# Antibody Fv variants against the C-deglycosylation enzyme beta subunit

Target, the C-deglycosylation enzyme beta subunit from the Terrabacteria group: MFDKYIVVEDSLKRVPGGVQFGVRLPYYRGLGLSMVETMDVTVDGERVPEENLTVTLGDRTVPFARRDDETDTIWNFGEIATVTARLPHELGPGEHQVGVNFGLRISYFPVPMVGQDAKTLKLVD

Starting Fv, with heavy (H:) and light (L:) chains each numbered sequentially: VH: QITLKESGPTLVKPTQTLTLTCTFSGFSLSTYGVGVSWIRQPPGKALEWLASIYGSGRKKNNPSLKSRLTVTKDTSKNQVVLTMTNMDPVDTATYYCARLWISSDGHSALDVWGQGTLVTVSS VL: DIQMTQSPSSLSTSVGDRVTITCRASQGIYSSLAWYQQKPGKAPKLLIYAASNLQSGVASRFSGSGSGTDFTFTISSLQPEDVATYFCQQSENGIFTFGQGTKLEIK

A model of the two together, with the target as the first chain:
Amino acid sequence: MFDKYIVVEDSLKRVPGGVQFGVRLPYYRGLGLSMVETMDVTVDGERVPEENLTVTLGDRTVPFARRDDETDTIWNFGEIATVTARLPHELGPGEHQVGVNFGLRISYFPVPMVGQDAKTLKLVD
Amino acid sequence: QITLKESGPTLVKPTQTLTLTCTFSGFSLSTYGVGVSWIRQPPGKALEWLASIYGSGRKKNNPSLKSRLTVTKDTSKNQVVLTMTNMDPVDTATYYCARLWISSDGHSALDVWGQGTLVTVSS
Amino acid sequence: DIQMTQSPSSLSTSVGDRVTITCRASQGIYSSLAWYQQKPGKAPKLLIYAASNLQSGVASRFSGSGSGTDFTFTISSLQPEDVATYFCQQSENGIFTFGQGTKLEIK
């Protein structure tokens, strides 16, 4: 299981309107971004809806809600995506819990493949 | 000109499976930022979202009805099909399909609706 | 599960009046809210998306505001053709919930 590698250590940064952090797929092959059924993000236990997420892979940055248009954008095994989450309030300094739950559409699976991780990360300005 | 039209049976017996087809024109599921949603409205009552399907084949079902609903697409025919199992008289409603539109900022709305079809589930 | 509480359930007012309808979400939904108009026997029509953005082709007398849990829909000057039922809809994570509707009538 690759679940413990989903949330990238030491990657939590403050950005205008929210935070960003690194994310790896819990899957040993490349997967098209459009095949990510869900990527449920939590910050301190509060869900960030998909409308408030953007994903950066290499030089491509897309709203997560539009992932279905990204049939040619491959998220490779081991590749760190930068996930930016817009938040309703600024986070205080210090440590925050970041959680990710994946549902991945794998062509030979009858239901989405799931993976989950959560880490306490220091927020860097 | 974007249009959607619902087709299927108008009368269903309790316990039977309902199959409705949404046929649309003026867009395809390969069009950027769109999907198709199914919504129903019992006579005189509020709208209830049932399911959505996107161009990639990604699907969302209403959690309260999840086990009863299947949504599929045929992109080449510009069709989306809803299947709802174990129909009951409380499921009597006008069923709509609508284009799910996702704005450039990632916000969803139902921007074009079909005319709707009344499905009666009679005992 | 996000519940939408819409008020009032019905409203009767005069042509030219300002109309205000509110929706409250059971939890924060940021700006993931749309407003629809439905005339009798017709399908709903999208008026406003993302809480405050006017849909193309919709008259400028319609507006929306709010974020978080409290949202407001306004008709600045009621016209006869605005007699309809109005619904709000939250759209977070592609899971849609509608308010119960507000029936608007003219005195």
């Amino acid at each position: 299981m690759f679940d413990k590698y989903i949330v990238v250590e030491d990657s939590l940064k403050r950005v205008p309107g929210g935070v960003q952090f690194g994310v790896r797929l819990p899957y040993y092959r490349g997967l098209g971004l459009s095949m990510v059924e869900t990527m449920d993000v939590t910050v301190d236990g509060e869900r960030v809806p998909e409308e408030n997420l953007t994903v950066t892979l290499g030089d491509r940055t897309v709203p997560f809600a539009r992932r279905d248009d990204e049939t040619d954008t491959i998220w490779n095994f081991g590749e760190i995506a930068t996930v930016t989450a817009r938040l309703p309030h600024e986070l205080g300094p210090g440590e925050h819990q970041v959680g990710v739950n994946f549902g991945l559409r794998i062509s030979y699976f009858p239901v989405p493949m799931v993976g989950q991780d959560a880490k306490t990360l220091k927020l860097v300005d | 000109q974007i249009t959607l039209k619902e087709s299927g049976p108008t009368l269903v017996k309790p316990t039977q499976t309902l199959t409705l087809t949404c046929t649309f024109s003026g867009f395809s599921l390969s069009t950027y930022g769109v999907g198709v949603s199914w919504i129903r409205q019992p006579p005189g009552k509020a709208l209830e979202w049932l399911a959505s399907i996107y161009g990639s084949g990604r699907k969302k079902n209403n959690p309260s009805l999840k086990s009863r609903l299947t949504v599929t697409k045929d992109t080449s025919k510009n069709q989306v099909v809803l299947t709802m199992t174990n129909m009951d008289p409380v499921d009597t409603a006008t069923y709509y399909c609508a284009r799910l539109w996702i704005s450039s900022d990632g916000h969803s709305a139902l921007d074009v609706w079909g005319q709707g079809t009344l499905v009666t589930v009679s005992s | 599960d996000i519940q939408m509480t819409q008020s009032p359930s019905s409203l009767s007012t005069s042509v030219g009046d300002r109309v205000t309808i509110t929706c409250r979400a059971s939890q924060g939904i940021y700006s993931s809210l749309a407003w629809y108009q439905q005339k009798p026997g017709k399908a709903p029509k999208l008026l406003i998306y993302a809480a405050s953005n006017l849909q193309s082709g919709v008259a400028s007398r319609f507006s929306g505001s709010g974020s978080g849990t409290d949202f407001t829909f306004t008709i600045s000057s009621l016209q006869p053709e605005d007699v309809a039922t109005y619904f709000c809809q939250q759209s977070e994570n592609g899971i849609f919930t509608f308010g119960q509707g507000t029936k608007l009538e003219i005195k």

All structures and binding effects here were computed rather than measured, and may be mistaken.

## Trial 1: H:Ser103→Val/L:Asn93→Arg

The H:Ser103→Val/L:Asn93→Arg variant was predicted to bind the target worse than the starting design. It put a branched hydrophobic residue in CDR-H3 and a long cation in CDR-L3. Neither design could be placed reliably on the target, so contacts could not explain the drop.

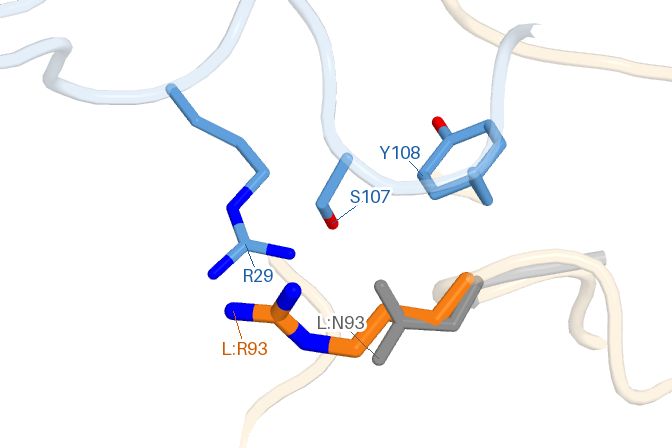
L:Asn93→Arg near target Arg29, Ser107 and Tyr108 (blue), with the old side chain gray, the new one orange and the old binder laid onto the new pose. Dashes in these pictures mark polar contacts in a single prediction; the text goes by what most predictions agree on, which may be fewer bonds.

## Trial 2: H:Tyr54→His/L:Asn93→Arg

H:Tyr54→His/L:Asn93→Arg was a loser for predicted binding against the starting design. The same arginine came with a smaller, more polar ring in CDR-H2, and the binding mode stayed uncertain. Arginine was not tested alone, so it could not take the blame.

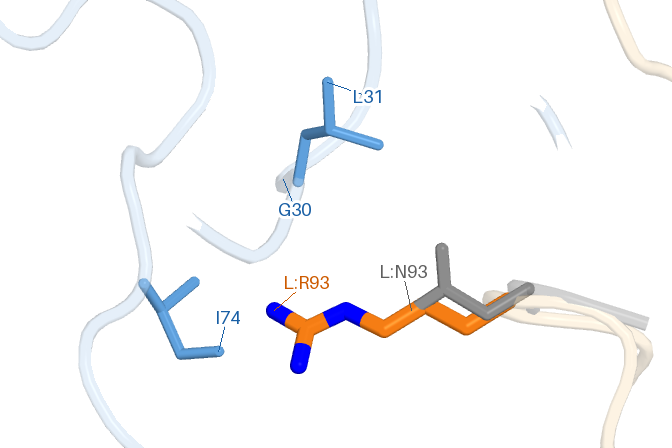
L:Asn93→Arg near target Gly30, Leu31 and Ile74, with the old binder laid onto the new pose.

## Trial 3: H:His107→Ile

Introducing H:His107→Ile lowered computed binding relative to the starting design. An aliphatic side chain replaced a polar ring in CDR-H3, but there was no dependable complex to show why that hurt.

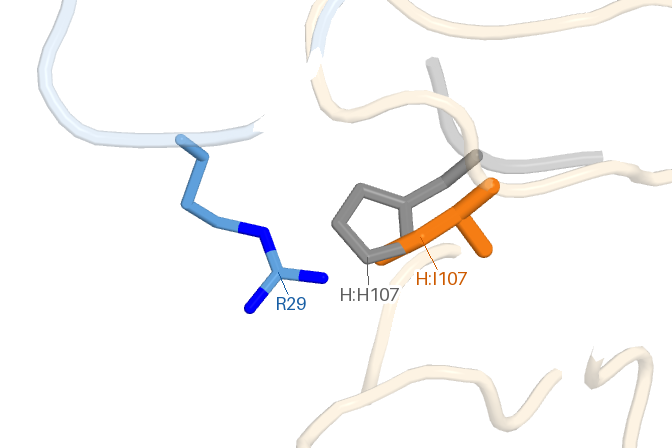
H:His107→Ile near target Arg29, with the old binder superposed on the new pose.

## Trial 4: H:Ile102→Arg/L:Glu92→Leu

When the starting design carried H:Ile102→Arg/L:Glu92→Leu, its expected affinity fell. Adding a cation to CDR-H3 and removing an acid from CDR-L3 made the binder more positive, without settling where it sat.

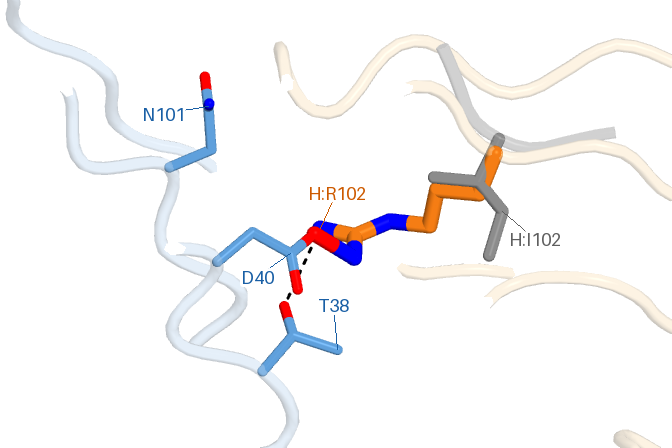
H:Ile102→Arg near target Thr38, Asp40 and Asn101, with the old binder superposed on the new pose.

## Trial 5: L:Glu92→Tyr

The L:Glu92→Tyr variant was modelled as binding worse than the starting design, which remained the running best. An aromatic ring replaced the CDR-L3 acid, but the placement was too doubtful to suggest a cause.

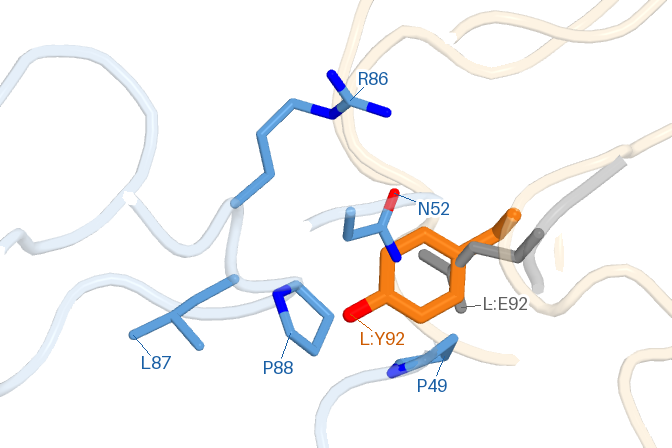
L:Glu92→Tyr near target Pro49, Asn52 and Arg86 to Pro88, with the old binder laid onto the new pose.

## Trial 6: H:Tyr32→Ser/H:Ser56→Leu

H:Tyr32→Ser/H:Ser56→Leu was a big winner for predicted binding and became the running best. The Fv now took a well-defined position. In CDR-H1, H:Ser32 only grazed target Arg66 and Asp69, while in CDR-H2, H:Leu56 rested against target Asp68 in a short helix.

Removing the bulky tyrosine may have let the heavy chain approach that helix, or leucine may have added useful packing. This trial could not separate the two.

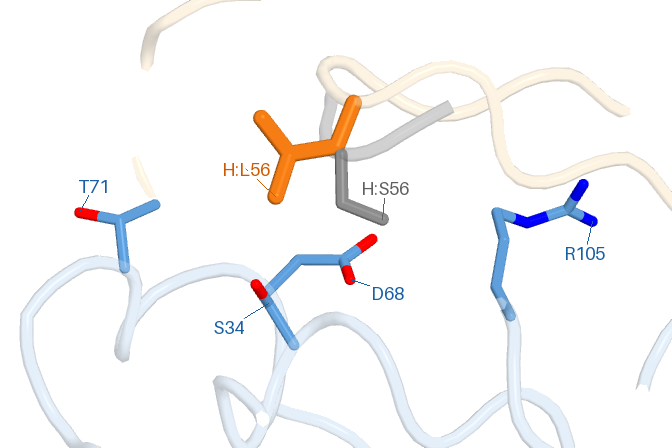
H:Ser56→Leu with target Ser34, Asp68, Thr71 and Arg105.

## Trial 7: L:Tyr30→Phe

Introducing L:Tyr30→Phe sharply lowered predicted binding, so the running best kept its tyrosine. That CDR-L1 residue had lain against target loop residues Pro49, Asn52, Leu87 and Pro88. With phenylalanine, the Fv no longer had a reliable position.

Only the hydroxyl was removed, which suggested that the ring needed its polar tip. The modelled tyrosine contacts showed packing but no hydrogen bond, however, and did not explain so large a loss.

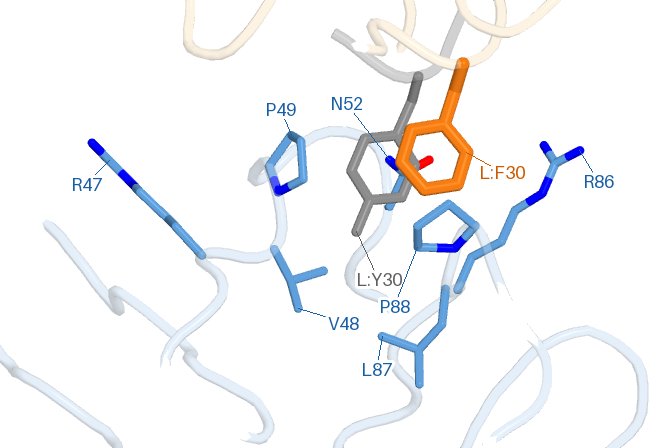
L:Tyr30→Phe among target residues including Pro49, Asn52, Leu87 and Pro88.

## Trial 8: H:Ser32→Arg/L:Asn93→His

With H:Ser32→Arg/L:Asn93→His, expected affinity fell far below that of the running best. H:Arg32 reached further than serine, contacting target Asp69, hydrogen bonding to its backbone and forming a salt bridge with target Glu70. It also came close to the like charge of target Arg60.

L:Asn93 had leaned on target Pro49, hydrogen bonded to the backbone of target Glu50 and made a backbone hydrogen bond with target Glu51. Histidine lost the Glu50 bond, kept the rest and added contact with target Arg47.

Elsewhere, H:Asp105 gained a backbone hydrogen bond with target Arg86. The salt bridge from H:Lys60 to target Glu50 disappeared, as did hydrogen bonds from H:Ser103 to target Arg66 and L:Ser32 to target Glu51. Renewed bulk at H:32, repulsion or a poorly fitting histidine could each have contributed.

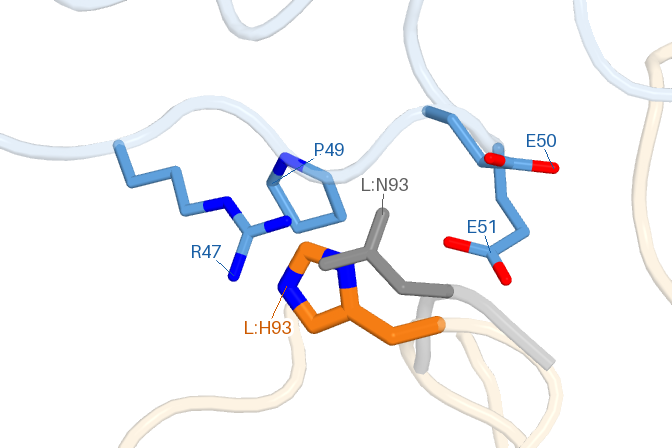
L:Asn93→His with target Arg47, Pro49, Glu50 and Glu51.

## Trial 9: H:Gly106→Val/L:Asn93→His

The H:Gly106→Val/L:Asn93→His variant was predicted to bind far worse than the running best, and its position became uncertain. H:Gly106 in CDR-H3 had skimmed target Glu51, Pro63, Ala65 and Arg66, so valine may have crowded that surface or restricted the loop. Histidine again replaced the hydrogen-bonding L:Asn93, but neither mutation was isolated.

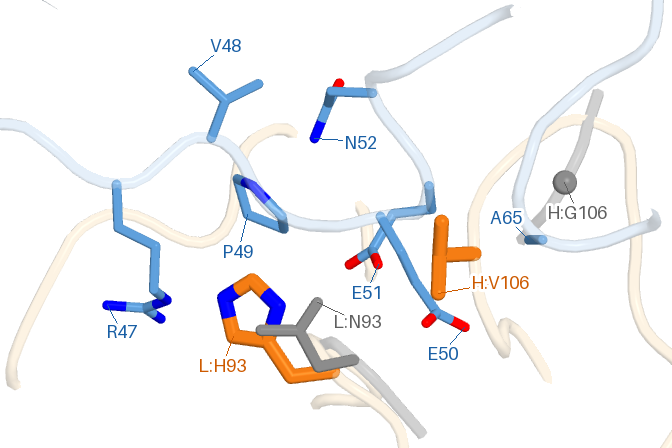
L:Asn93→His and H:Gly106→Val near target Arg47 to Asn52 and Ala65, with the variant laid onto the earlier design's pose.

## Trial 10: H:Gly55→Arg

H:Gly55→Arg was a winner for computed binding and joined the running best. Glycine had made no lasting contact from this CDR-H2 position. Arginine lay along target Asp68, hydrogen bonded to its backbone and formed a salt bridge with target Asp69.

In exchange, H:Arg58 lost its hydrogen bond to the backbone of target Ser34 and its salt bridge with target Glu37, and H:Lys60 lost its bridge to target Glu50. A long cation reaching the acidic helix apparently outweighed these costs.

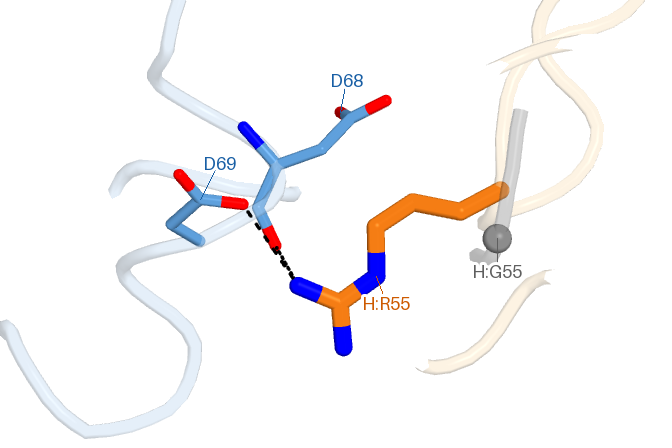
H:Gly55→Arg with target Asp68 and Asp69.

## Trial 11: H:Tyr54→Arg/H:Ser104→Asn

Introducing H:Tyr54→Arg/H:Ser104→Asn left predicted binding about the same, and the running best stood. Where tyrosine had only brushed target Asp68, H:Arg54 pressed against it, formed a salt bridge with it and hydrogen bonded to the backbone of target Ala65. H:Ser104 in CDR-H3 had lightly touched target Pro63 and Arg66, and asparagine hydrogen bonded to the latter. H:Arg58 also bonded to the backbones of target Ser34 and Val36 and regained its bridge to target Glu37.

However, H:Arg54 sat near positively charged target Arg67, and H:Ser103 lost its backbone hydrogen bond with target Arg66. These costs may have cancelled the gains.

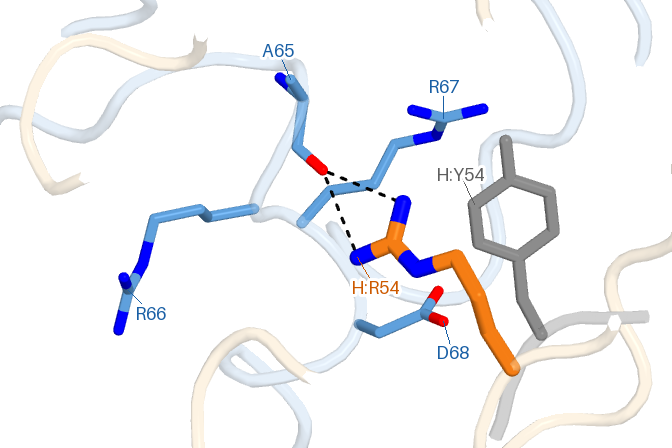
H:Tyr54→Arg with target Ala65, Arg66, Arg67 and Asp68.

## Trial 12: H:Gly33→Ser/L:Asn93→Gly

When the running best carried H:Gly33→Ser/L:Asn93→Gly, its expected affinity held roughly steady, and neither mutation was kept. In CDR-H1, H:Ser33 preserved glycine's backbone hydrogen bond with target Asp69, added a side-chain bond to it and contacted target Arg66.

L:Gly93 kept the backbone bond with target Glu51 but gave up target Pro49 and Glu50, while H:Arg55 lost its bond to the backbone of target Asp68. The asparagine side chain seemed dispensable here, although serine may have compensated.

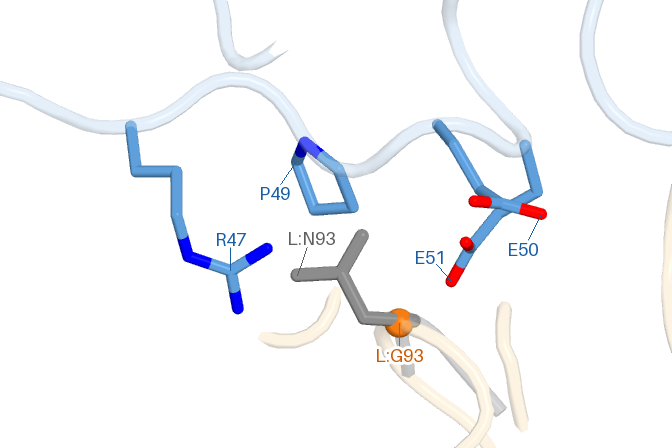
L:Asn93→Gly with target Arg47, Pro49, Glu50 and Glu51.

## Trial 13: H:Leu56→Ser/L:Glu92→Thr

The H:Leu56→Ser/L:Glu92→Thr variant was predicted to bind better and became the running best. The restored H:Ser56 kept leucine's packing against target Asp68 and its backbone hydrogen bond with target Arg105, and its hydroxyl bonded to both residues. L:Thr92 still touched target Pro49, without placing a negative charge beside target Glu51.

New packing joined H:Tyr54 to target Asp68, H:Arg55 to target Asp69 and L:Asn93 to target Arg47. Hydrogen bonds from H:Arg55 to the target Asp68 backbone and from L:Ser32 to target Glu51 were lost.

Better polar pairing and reduced repulsion were both plausible causes, although removing L:Glu92 had not sufficed in trials 4 and 5. That leucine could be dropped hinted, without proof, that H:Tyr32→Ser had mattered more in trial 6.

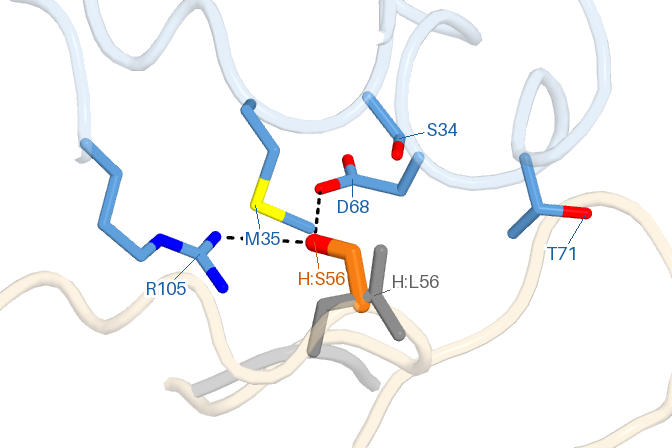
H:Leu56→Ser with target Ser34, Met35, Asp68, Thr71 and Arg105.

## Trial 14: L:Tyr30→Lys

L:Tyr30→Lys was a heavy loser for predicted binding against the running best. Tyrosine had covered target Pro49, Asn52, Leu87 and Pro88, and the lysine variant could not be placed with confidence. A flexible cation was probably a poor substitute for the ring, although phenylalanine had shown that a ring alone was insufficient.

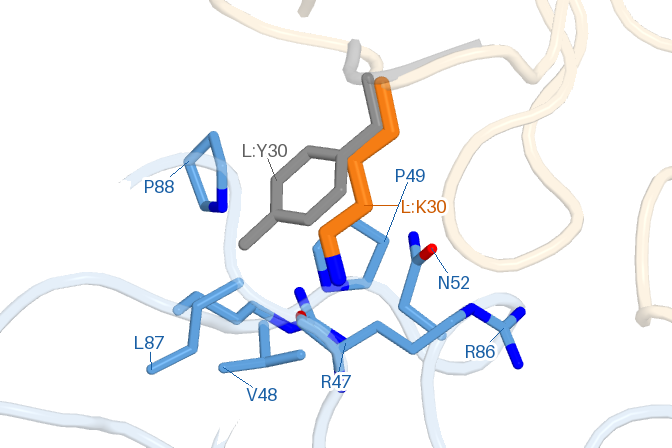
L:Tyr30→Lys near target Pro49, Asn52, Leu87 and Pro88, with the variant laid onto the earlier design's pose.

## H:Tyr32→Ser/H:Gly55→Arg/L:Glu92→Thr and the target's preferences

The overall best came from trial 13, carried these three net mutations and was predicted to bind far better than the starting design.

Final sequence: VH: QITLKESGPTLVKPTQTLTLTCTFSGFSLSTSGVGVSWIRQPPGKALEWLASIYRSGRKKNNPSLKSRLTVTKDTSKNQVVLTMTNMDPVDTATYYCARLWISSDGHSALDVWGQGTLVTVSS VL: DIQMTQSPSSLSTSVGDRVTITCRASQGIYSSLAWYQQKPGKAPKLLIYAASNLQSGVASRFSGSGSGTDFTFTISSLQPEDVATYFCQQSTNGIFTFGQGTKLEIK

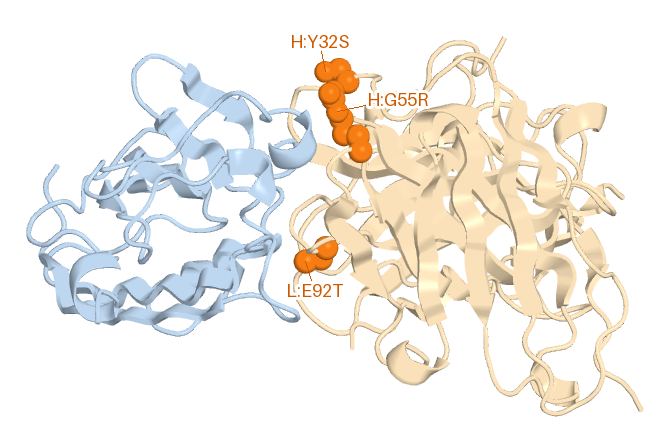
The whole final complex, with the target pale blue, the binder pale orange and the side chains that differ from the start as orange spheres.

The predictions favored a heavy chain built around target Asp68 and Asp69, with a long cation at H:55, a small hydroxyl at H:56 that also reached target Arg105, and a small residue at H:32. H:Gly33 supplied a backbone hydrogen bond, H:Tyr54 packing and H:Arg58 a salt bridge to target Asp68, while hydrophobic H:Ile102 lay against target Ala65 and Arg66.

On the light chain, they favored tyrosine specifically at L:30, against target Pro49, Asn52, Leu87 and Pro88, and a small neutral residue at L:92. L:Asn93 and L:Gly94 held target Glu51 through backbone hydrogen bonds.

They argued most clearly against replacing L:Tyr30. Bulk at H:32 or H:106 and histidine or arginine at L:93 also looked unfavorable, though only in paired mutations. Variants that added an arginine near target Arg60 or Arg67 brought no predicted gain, despite their new salt bridges.